Interviewer: A phenylalanine sits on a strand of bacterial ribosome-binding factor A, where both chains of an antibody Fv meet it. The target sequence is: MVTGGGKRATRVAELLREQIALILLHKSHDPRLKGLTVTGVEMSPDLKQARVFYLLREGADGEQVRTALKKALGFIKQELAREHLLRVMPEFFFLPDTGLDKAARLEELLHSLEVPESEKEPKG

The starting Fv is: VH: EVKLVESGGGLVQPGGSLKLSCATSGFTFSNYDFYWVRQNSEKRLEWVAFISGGGSKIFYADIVKGRFTISRDNAKNTLYLQMSRLKSEDTAMYYCTRVWEIIAMNGSTGPVFRDWGQGTLVTVSA VL: DIQMTQTTSSLSASLGDRVTISCRASQDVSKNLNWYQQKPDGTVKLLIFYTSLPQSGVPSRFSGSGSGTDYSLTISNLEQEDIATYFCQQSYSFPLTFGGGTKLEIL

In silico complex, binder last:
């Protein structure tokens, strides 16, 4: 249940998504990370665990991107600590954004704005 | 909805051949790595073959190497396992699985068998 | 190869019980340990990955723990739908290996 714990976990998740995306885009110098986009973050209700979802750009070498991300973990943690967004640094897990997870995330966003014409398969 | 549907199993004599298929839907097939995993009559699970999203990396369990060929058709969103020179110990339920590769903060990574098909039974019997 | 051992092959319990299923690796797997549920009809689902992370949709009564070589899956408040065989699987090093399974039956 990723929505347990209410508004604080959701707020923290969005802050982390923004900061991790900025770190990867602007502060990392590894060109292999240019093929990675952070699409969302889900926090555990106790804020101890964060699931960071990502997509790979078409044509990106997934193994090279994952290797670069693995090497960048310490740097990401260090940069996040400098922002003082959290009292205790959560344990991060980077996961690919699946069609199911992406569709569910997109559906949630669209319900808060406007729903586009049905042109896609239903989300699972 | 993510779906994986295996087919092509059946009864075959030792030395025979079968081609298994796994039809997929509900996700962008080419983005994901796949395994075939089998469960024998003693209910033990073991990996059989792996293919990467682009198809460039392929690995086999030692016991099937040289006899089985994994392949994918990204235009048809379908995974295949060509099995040749079948032996009685190849009797098993064969599952296709879609893989997540997780990366934990401590740097460890590992595949997770995220989605499983219902399986297709292969029986090799004289 | 890393050998995964589930010493209890079969376990009986009553509805509402708390059960714990153990899994031991022949060497440290650094929490790269996953749990799967196989229903009697053969359907397999991911329950827990990386020792303790529940898959989306998994009831909260399922939890995982462990470190090093020793891992466990706990089911609290056992329900009828939990009749299944539970497998651990390590993803720390190739080749990927599974435990032998623990079949859970409800009295």
């Amino acid at each position: 249940m990723v929505t347990g714990g209410g508004k604080r976990a959701t707020r923290v998740a969005e802050l982390l998504r923004e900061q991790i995306a900025l770190i990867l885009l602007h502060k990392s110098h590894d060109p292999r990370l240019k093929g990675l986009t952070v699409t969302g973050v889900e926090m555990s209700p106790d804020l101890k665990q964060a699931r960071v979802f990502y997509l790979l750009r078409e044509g990106a070498d997934g193994e090279q991107v994952r290797t670069a991300l693995k090497k960048a973990l310490g740097f990401i943690k260090q940069e996040l600590a400098r922002e003082h967004l959290l009292r205790v640094m959560p344990e991060f897990f980077f996961l690919p954004d699946t069609g199911l997870d992406k569709a569910a995330r997109l559906e949630e966003l669209l319900h808060s704005l406007e729903v586009p014409e049905s042109e896609k398969e239903p989300k699972g | 909805e993510v779906k994986l549907v295996e087919s092509g199993g059946g009864l075959v004599q030792p030395g025979g051949s079968l081609k298994l298929s796994c039809a997929t839907s509900g996700f962008t097939f080419s983005n994901y790595d796949f395994y075939w995993v089998r469960q024998n009559s003693e209910k033990r699970l073991e990996w059989v073959a792996f293919i990467s999203g682009g198809g460039s990396k392929i690995f086999y369990a030692d016991i099937v190497k040289g006899r089985f060929t994994i392949s994918r058709d990204n235009a048809k969103n379908t995974l295949y396992l060509q099995m040749s020179r079948l032996k009685s110990e190849d009797t098993a339920m064969y599952y296709c699985t879609r893989v997540w590769e997780i990366i934990a903060m401590n740097g460890s990574t590992g595949p997770v068998f995220r989605d499983w098909g219902q399986g297709t039974l292969v029986t090799v019997s004289a | 190869d890393i050998q995964m051992t589930q010493t209890t092959s079969s376990l009986s319990a009553s509805l509402g019980d708390r059960v714990t299923i153990s899994c031991r690796a022949s060497q440290d797997v650094s929490k790269n340990l996953n749990w799967y549920q196989q229903k009697p009809d053969g359907t397999v689902k991911l329950l827990i990955f990386y020792t303790s992370l529940p898959q989306s949709g998994v009831p909260s009564r399922f939890s995982g723990s462990g470190s090093g070589t020793d891992y466990s899956l706990t089911i609290s408040n056992l329900e009828q739908e939990d009749i299944a065989t539970y497998f651990c699987q390590q993803s720390y090093s190739f080749p990927l290996t599974f435990g032998g399974g623990t079949k859970l039956e409800i009295l």

How do they fit together?

Designer: That residue is the target's Phe93. Antibody residues carry HC or LC for heavy or light chain, unprefixed residues are the target's, and numbering is sequential along each chain. CDR-H3 runs alongside the strand, with HC Ile103 and HC Met105 hydrogen bonding backbone to backbone with Phe94 and Phe92, while CDR-L2 rests on Phe93. Every structure and verdict here comes from computation, with no affinity measured.

Interviewer: What happens with serine in place of HC Ile102 and isoleucine in place of LC Leu53?

Designer: The mutant is a far poorer predicted binder. The original residues lie against Leu95 and Phe93 respectively, and without them no reliable pose emerges. Serine may give up useful hydrophobic contact, though either replacement could be responsible.

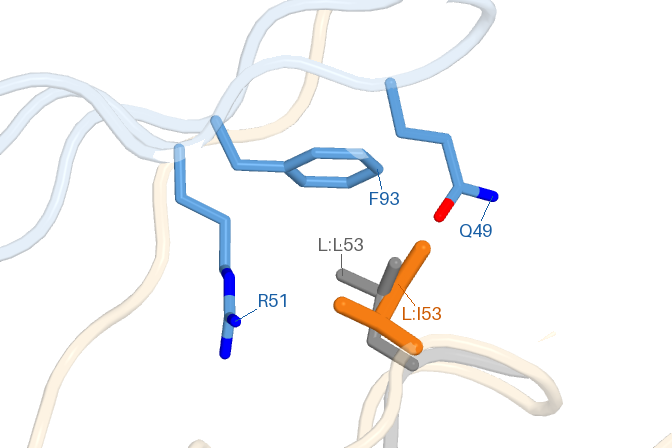
Isoleucine in place of LC Leu53, with the old side chain gray, the new one orange, and target Gln49, Arg51 and Phe93 blue. The close-ups each come from a single predicted structure, whose polar contacts are dashed; the text follows the consensus of the predictions, so the two can differ.

Interviewer: And tryptophan in place of HC Glu101, with glutamate in place of HC Gly107?

Designer: That is also a far poorer predicted binder. HC Glu101 rests against Arg66, and the glycine grazes Lys70 and Leu73. The mutant cannot be placed with confidence, so crowding by the larger side chains is only a guess.

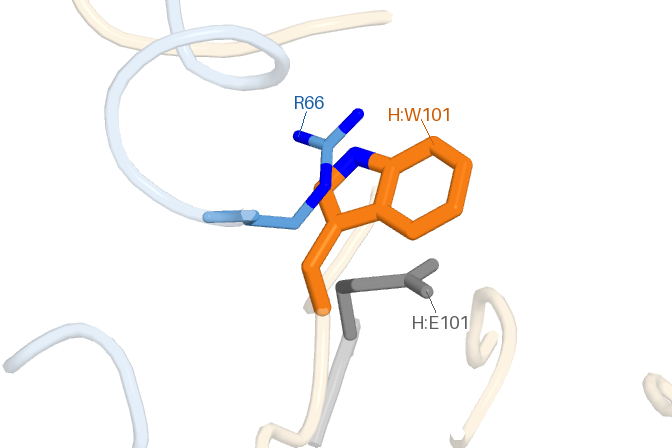
Tryptophan in place of HC Glu101, with target Arg66.

Interviewer: What about glutamine in place of HC Asn31 and histidine in place of HC Arg114?

Designer: This is a better predicted binder, and it becomes the parent sequence, the basis for further comparison. Neither old residue holds a steady contact. The glutamine, longer by a methylene, reaches Leu56 and hydrogen bonds to the Arg57 backbone, while the histidine only brushes Thr98. Elsewhere, HC Glu101 gains a salt bridge to Lys70, and HC Met105 meets Lys77. The extra reach plausibly helps, but the replacements arrive together.

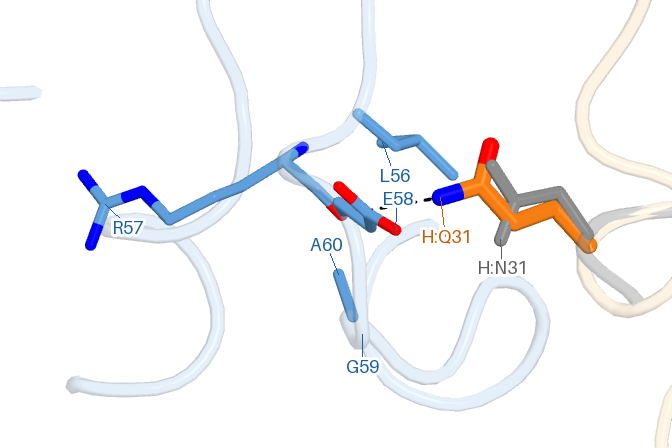
Glutamine in place of HC Asn31 beside target Leu56 through Ala60, with the old binder laid onto the new pose.

Interviewer: How about asparagine in place of HC Glu101 and arginine in place of HC Ala104?

Designer: Predicted binding is about the same, so the parent sequence stays. Asparagine still touches Arg66 but forfeits the salt bridges to it and Lys70. Arginine keeps the Phe93 contact and pairs with Glu91. Other contacts appear, including a hydrogen bond from LC Tyr50 to Glu91, while HC Ile103 leaves Leu69 and Leu73. Gains and losses may cancel.

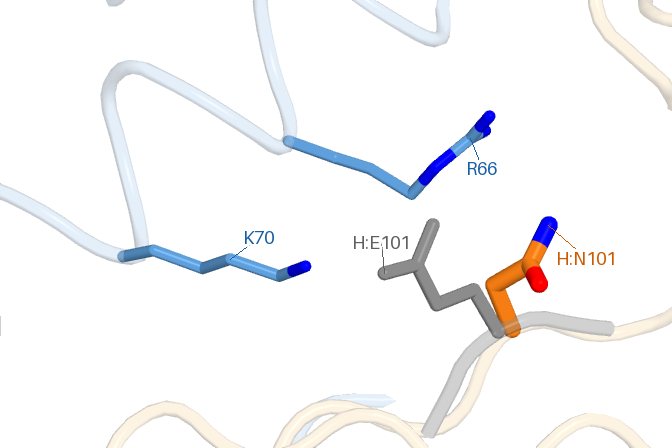
Asparagine in place of HC Glu101, with target Arg66 and Lys70.

Interviewer: Lysine in place of HC Phe27, and histidine in place of HC Gln31?

Designer: They give a comparable predicted binder and are not kept. Lysine makes a new contact with Glu58. Histidine preserves glutamine's Leu56 contact and Arg57 hydrogen bond, also touching Ala60 and bonding through its backbone to Arg66. Nearby residues add hydrogen bonds too, yet the wider interface brings no clear gain.

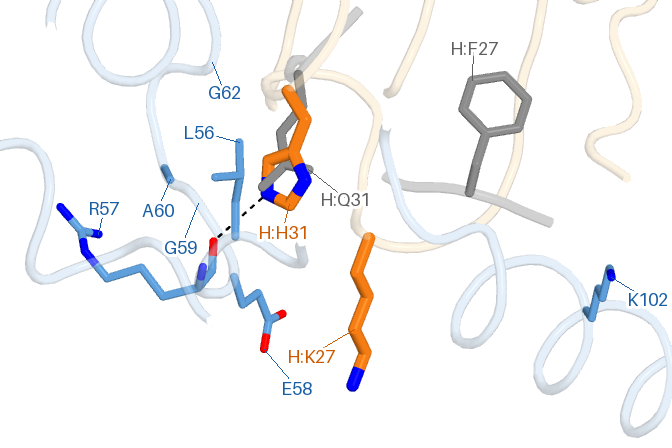
Histidine in place of HC Gln31 and lysine in place of HC Phe27, with target Leu56, Arg57, Glu58 and Ala60.

Interviewer: What does arginine in place of HC Glu101 do, alongside aspartate in place of LC Tyr50?

Designer: The result is a far poorer predicted binder, with no dependable pose. The glutamate pairs with Arg66 and Lys70, which would probably repel arginine. The tyrosine lies on Phe93, a poor partner for a carboxylate. Either mismatch could account for the drop.

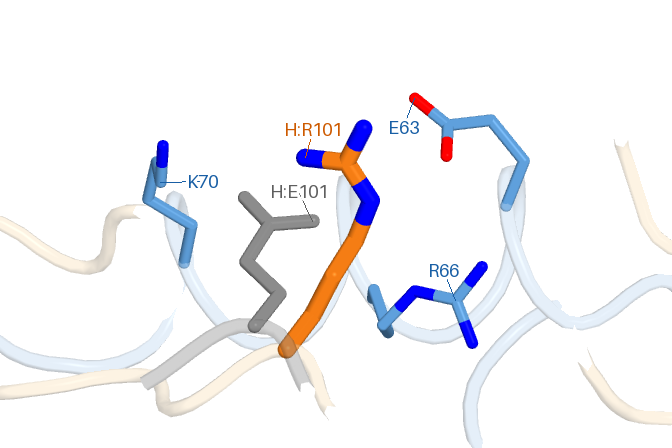
Arginine in place of HC Glu101, with target Glu63, Arg66 and Lys70.

Interviewer: And proline in place of HC Ile102, with asparagine in place of LC Tyr50?

Designer: That makes a poorer predicted binder. Isoleucine spans Phe93 and Leu95, whereas proline reaches only Leu95, and asparagine scarcely meets the ring that tyrosine covers. Both withdraw from Phe93, suggesting that burying it matters.

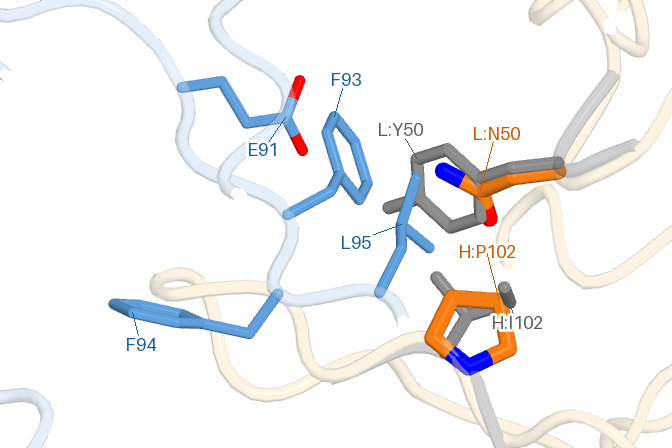
Proline in place of HC Ile102 and asparagine in place of LC Tyr50, with target Glu91, Phe93, Phe94 and Leu95.

Interviewer: What of valine in place of HC Thr109 and arginine in place of LC Pro54?

Designer: Predicted binding hardly moves, and neither is retained. Valine touches Phe93, where threonine touches Lys70. LC position 54 still bonds to Arg51 through its backbone, which may explain why such a different side chain is tolerated.

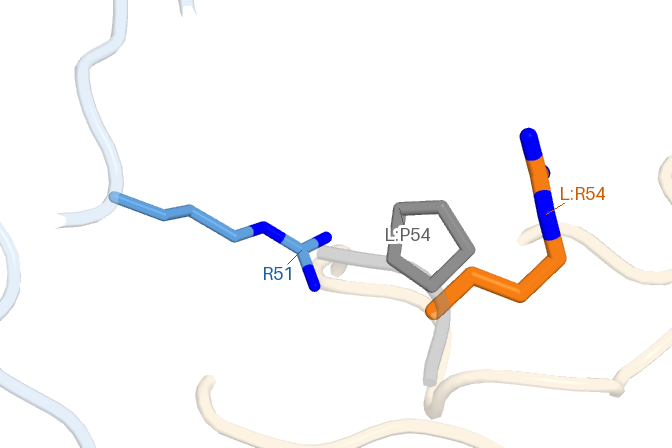
Arginine in place of LC Pro54, with target Arg51.

Interviewer: Methionine in place of HC Ile103, and phenylalanine in place of LC Leu53?

Designer: This mutant is a far poorer predicted binder. Methionine keeps the Phe94 backbone bond and the contacts with Arg66, Leu69 and Lys70, losing Leu73 but lying against Tyr54 and Phe94. Phenylalanine extends beyond Phe93 to Gln49 and Arg51. A shape mismatch is possible, but the contacts do not explain so large a fall.

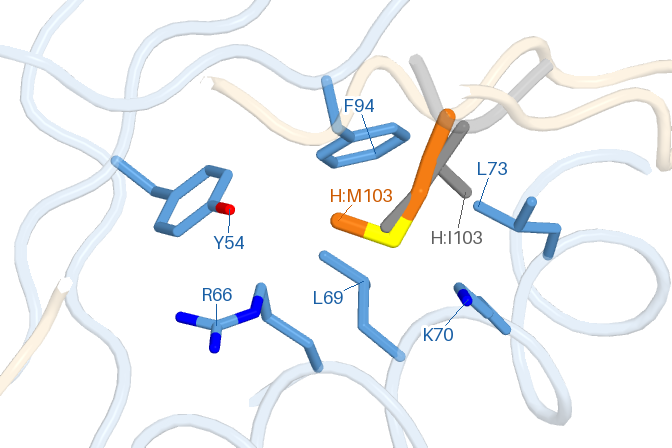
Methionine in place of HC Ile103, with target Tyr54, Arg66, Leu69, Lys70, Leu73 and Phe94.

Interviewer: How do valine in place of HC Met105 and histidine in place of HC Asn106 fare?

Designer: They yield a poorer predicted binder. Valine still touches Leu73 and Lys77, but loses methionine's contacts with Phe92 and Phe94, including the Phe92 backbone bond. Histidine drops asparagine's hydrogen bond to Lys77. Valine may be too short to bridge helix and strand, though both replacements could contribute.

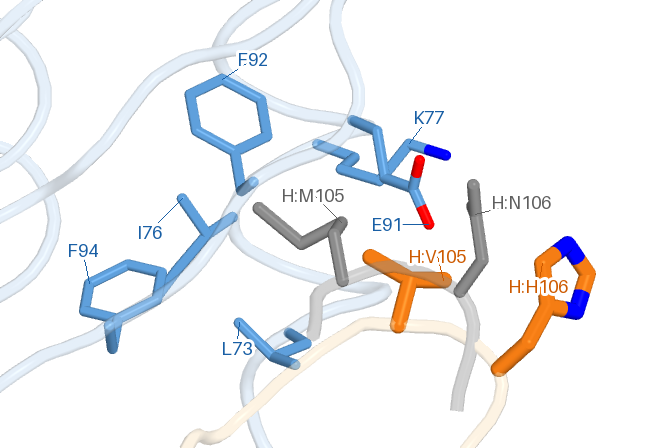
Valine in place of HC Met105 and histidine in place of HC Asn106, with target Leu73, Lys77, Phe92 and Phe94.

Interviewer: And lysine in place of HC Ala104, with leucine in place of HC Gly110?

Designer: The mutant is a better predicted binder and becomes the parent sequence. Lysine lies on Phe93 as alanine does, and HC position 110 has no steady contact before or after. The HC Glu101 bridge to Lys70 disappears, as do the contacts of HC Ile103 with Leu73 and LC Phe49 with Leu95. The contacts leave the gain unexplained; lysine might cover more of the ring, or leucine might stiffen the loop.

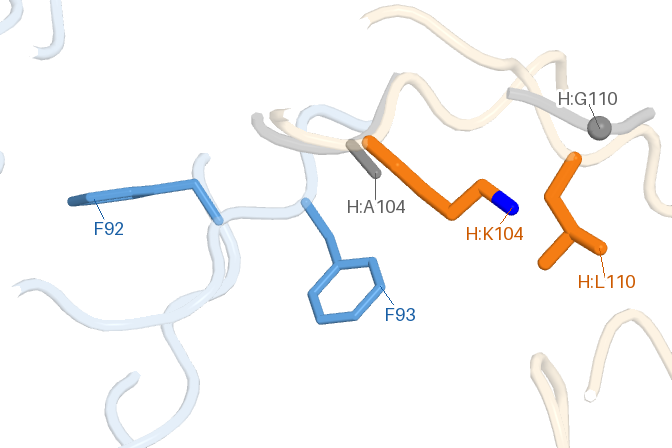
Lysine in place of HC Ala104 and leucine in place of HC Gly110, with target Phe92 and Phe93.

Interviewer: What about tryptophan in place of HC Ile103 and aspartate in place of LC Leu53?

Designer: A far poorer predicted binder results, with no trustworthy pose. Isoleucine fits against Arg66, Leu69 and Lys70, where tryptophan may be too bulky, and aspartate would put a charge where leucine covers Phe93.

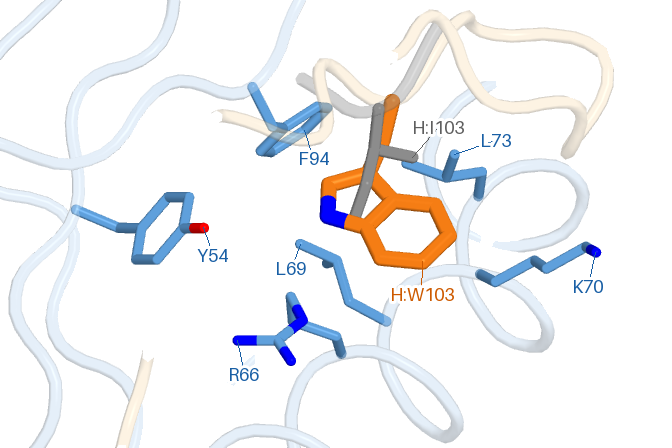
Tryptophan in place of HC Ile103, with target Tyr54, Arg66, Leu69, Lys70, Leu73 and Phe94.

Interviewer: Serine in place of HC Gly53, and asparagine in place of LC Ser52?

Designer: Predicted binding stays level, and the parent sequence stands. Neither original steadily engages the target. The new serine bonds to the Glu63 backbone, neighbouring HC Ser52 also bonds to Glu63, and asparagine skims Gln49. Such polar contacts may only repay the cost of displacing water.

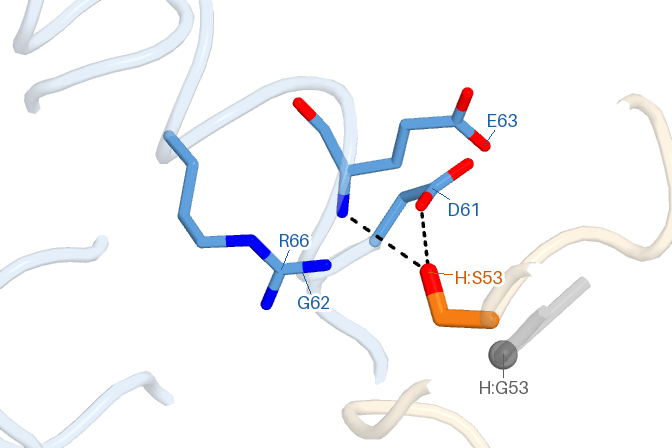
Serine in place of HC Gly53, with target Asp61, Gly62, Glu63 and Arg66.

Interviewer: What follows from aspartate in place of HC Glu101 and leucine in place of LC Pro54?

Designer: It is a similar predicted binder, and is not carried forward. In this parent sequence the glutamate only grazes Tyr54, Arg66 and Phe94. Aspartate forms a salt bridge with Arg66, apparently to little benefit, and leucine preserves proline's backbone bond to Arg51.

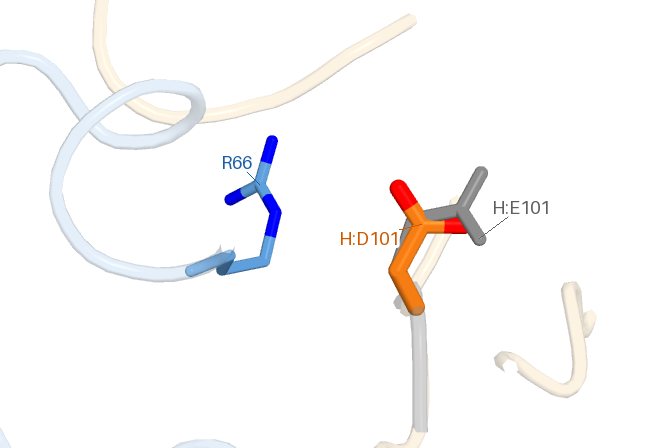
Aspartate in place of HC Glu101, with target Arg66.

Interviewer: And leucine in place of HC Gln31, with isoleucine in place of LC Leu53?

Designer: Together they make a poorer predicted binder. The new leucine keeps Leu56 and bonds through its backbone to Arg66, but loses the Arg57 hydrogen bond that glutamine and histidine both make. Isoleucine touches Gln49 and Arg51 as well as Phe93. The lost bond may matter, but this isoleucine also appears in an earlier poorer mutant.

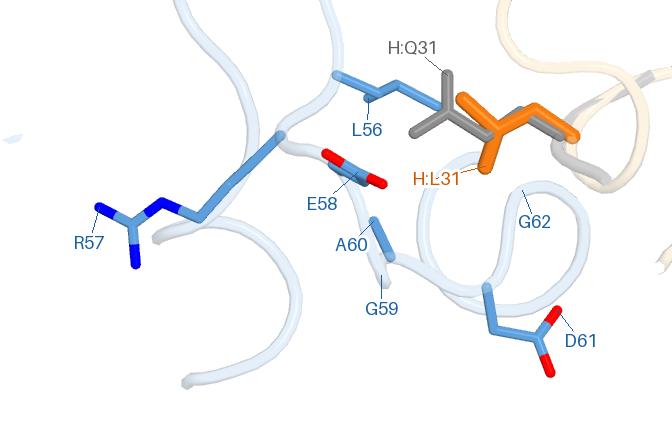
Leucine in place of HC Gln31, with target Leu56 through Gly62.

Interviewer: How about leucine in place of both HC Trp100 and HC His114?

Designer: Predicted binding is essentially unchanged, so the parent sequence remains. Tryptophan covers Leu95, Pro96 and Thr98, while its replacement keeps only Pro96. The other leucine brushes Thr98, where histidine has no steady contact. The large ring seems dispensable, at least in this pairing.

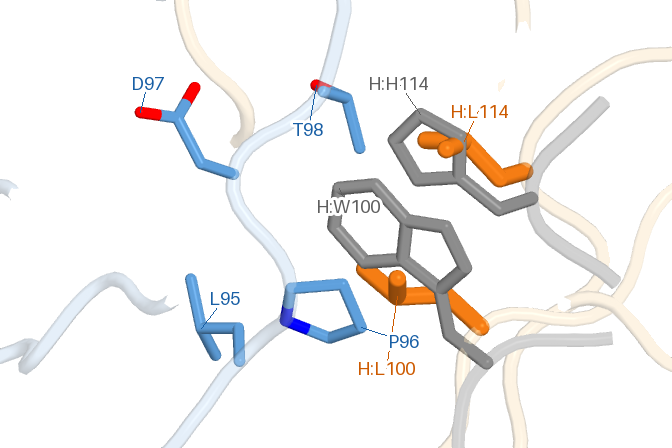
Leucine in place of HC Trp100 and of HC His114, with target Leu95 through Thr98.

Interviewer: Isoleucine in place of HC Tyr32, and phenylalanine in place of HC Ile102?

Designer: That is a far poorer predicted binder. The tyrosine's contact with Pro96 vanishes, while phenylalanine still meets Phe93 and Leu95. HC Gln31 also loses its Arg57 bond and HC Ile103 leaves Leu69, suggesting that one or both replacements unsettle the neighbouring residues.

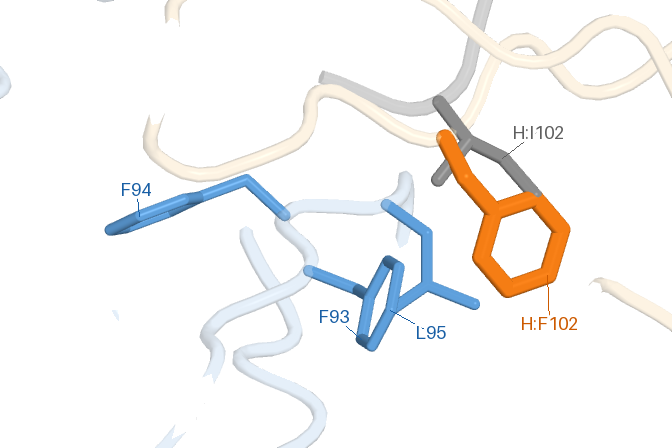
Phenylalanine in place of HC Ile102, with target Phe93, Phe94 and Leu95.

Interviewer: Which design comes out best overall?

Designer: The one with glutamine in place of HC Asn31, lysine in place of HC Ala104, leucine in place of HC Gly110 and histidine in place of HC Arg114. It is a far better predicted binder than the start, with a confidently modelled interface. Its sequence is: VH: EVKLVESGGGLVQPGGSLKLSCATSGFTFSQYDFYWVRQNSEKRLEWVAFISGGGSKIFYADIVKGRFTISRDNAKNTLYLQMSRLKSEDTAMYYCTRVWEIIKMNGSTLPVFHDWGQGTLVTVSA VL: DIQMTQTTSSLSASLGDRVTISCRASQDVSKNLNWYQQKPDGTVKLLIFYTSLPQSGVPSRFSGSGSGTDYSLTISNLEQEDIATYFCQQSYSFPLTFGGGTKLEIL

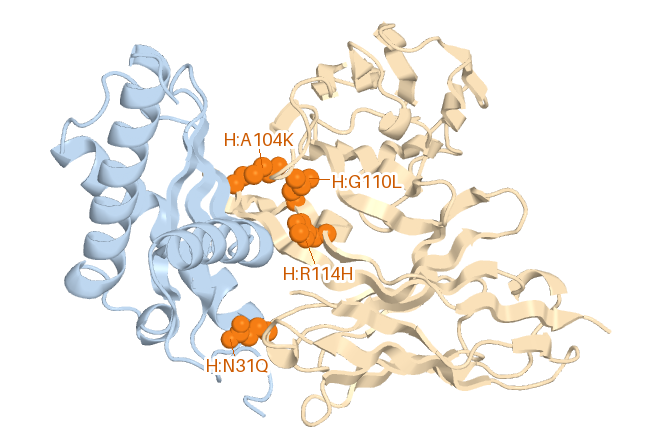
The whole final complex, with the target pale blue, the binder pale orange and side chains that differ from the start as orange spheres.

Interviewer: So what does this target want from a binder?

Designer: The predictions favor a CDR-H3 that pairs its backbone with Phe92 and Phe94 and carries well-fitted hydrophobic side chains: HC Ile102 over Phe93 and Leu95, HC Ile103 against the helix, and the long HC Met105 between Leu73 and Phe92. They favor surrounding Phe93 with LC Tyr50, LC Leu53 and HC Lys104, and a polar residue at HC position 31 that reaches the Arg57 backbone, beside HC Tyr32 on Pro96. In the final model, HC Asp33 and HC Lys57 add salt bridges to Arg66 and Glu63.

There is latitude at LC position 54, which bonds through its backbone, and HC position 101 accepts glutamate, aspartate or asparagine. Because the replacements come in pairs, each preference is an inference. Still, the predictions argue against tryptophan or arginine at HC position 101, small polar or acidic residues against Phe93, and reshaping the central hydrophobic side chains, even where that adds contacts.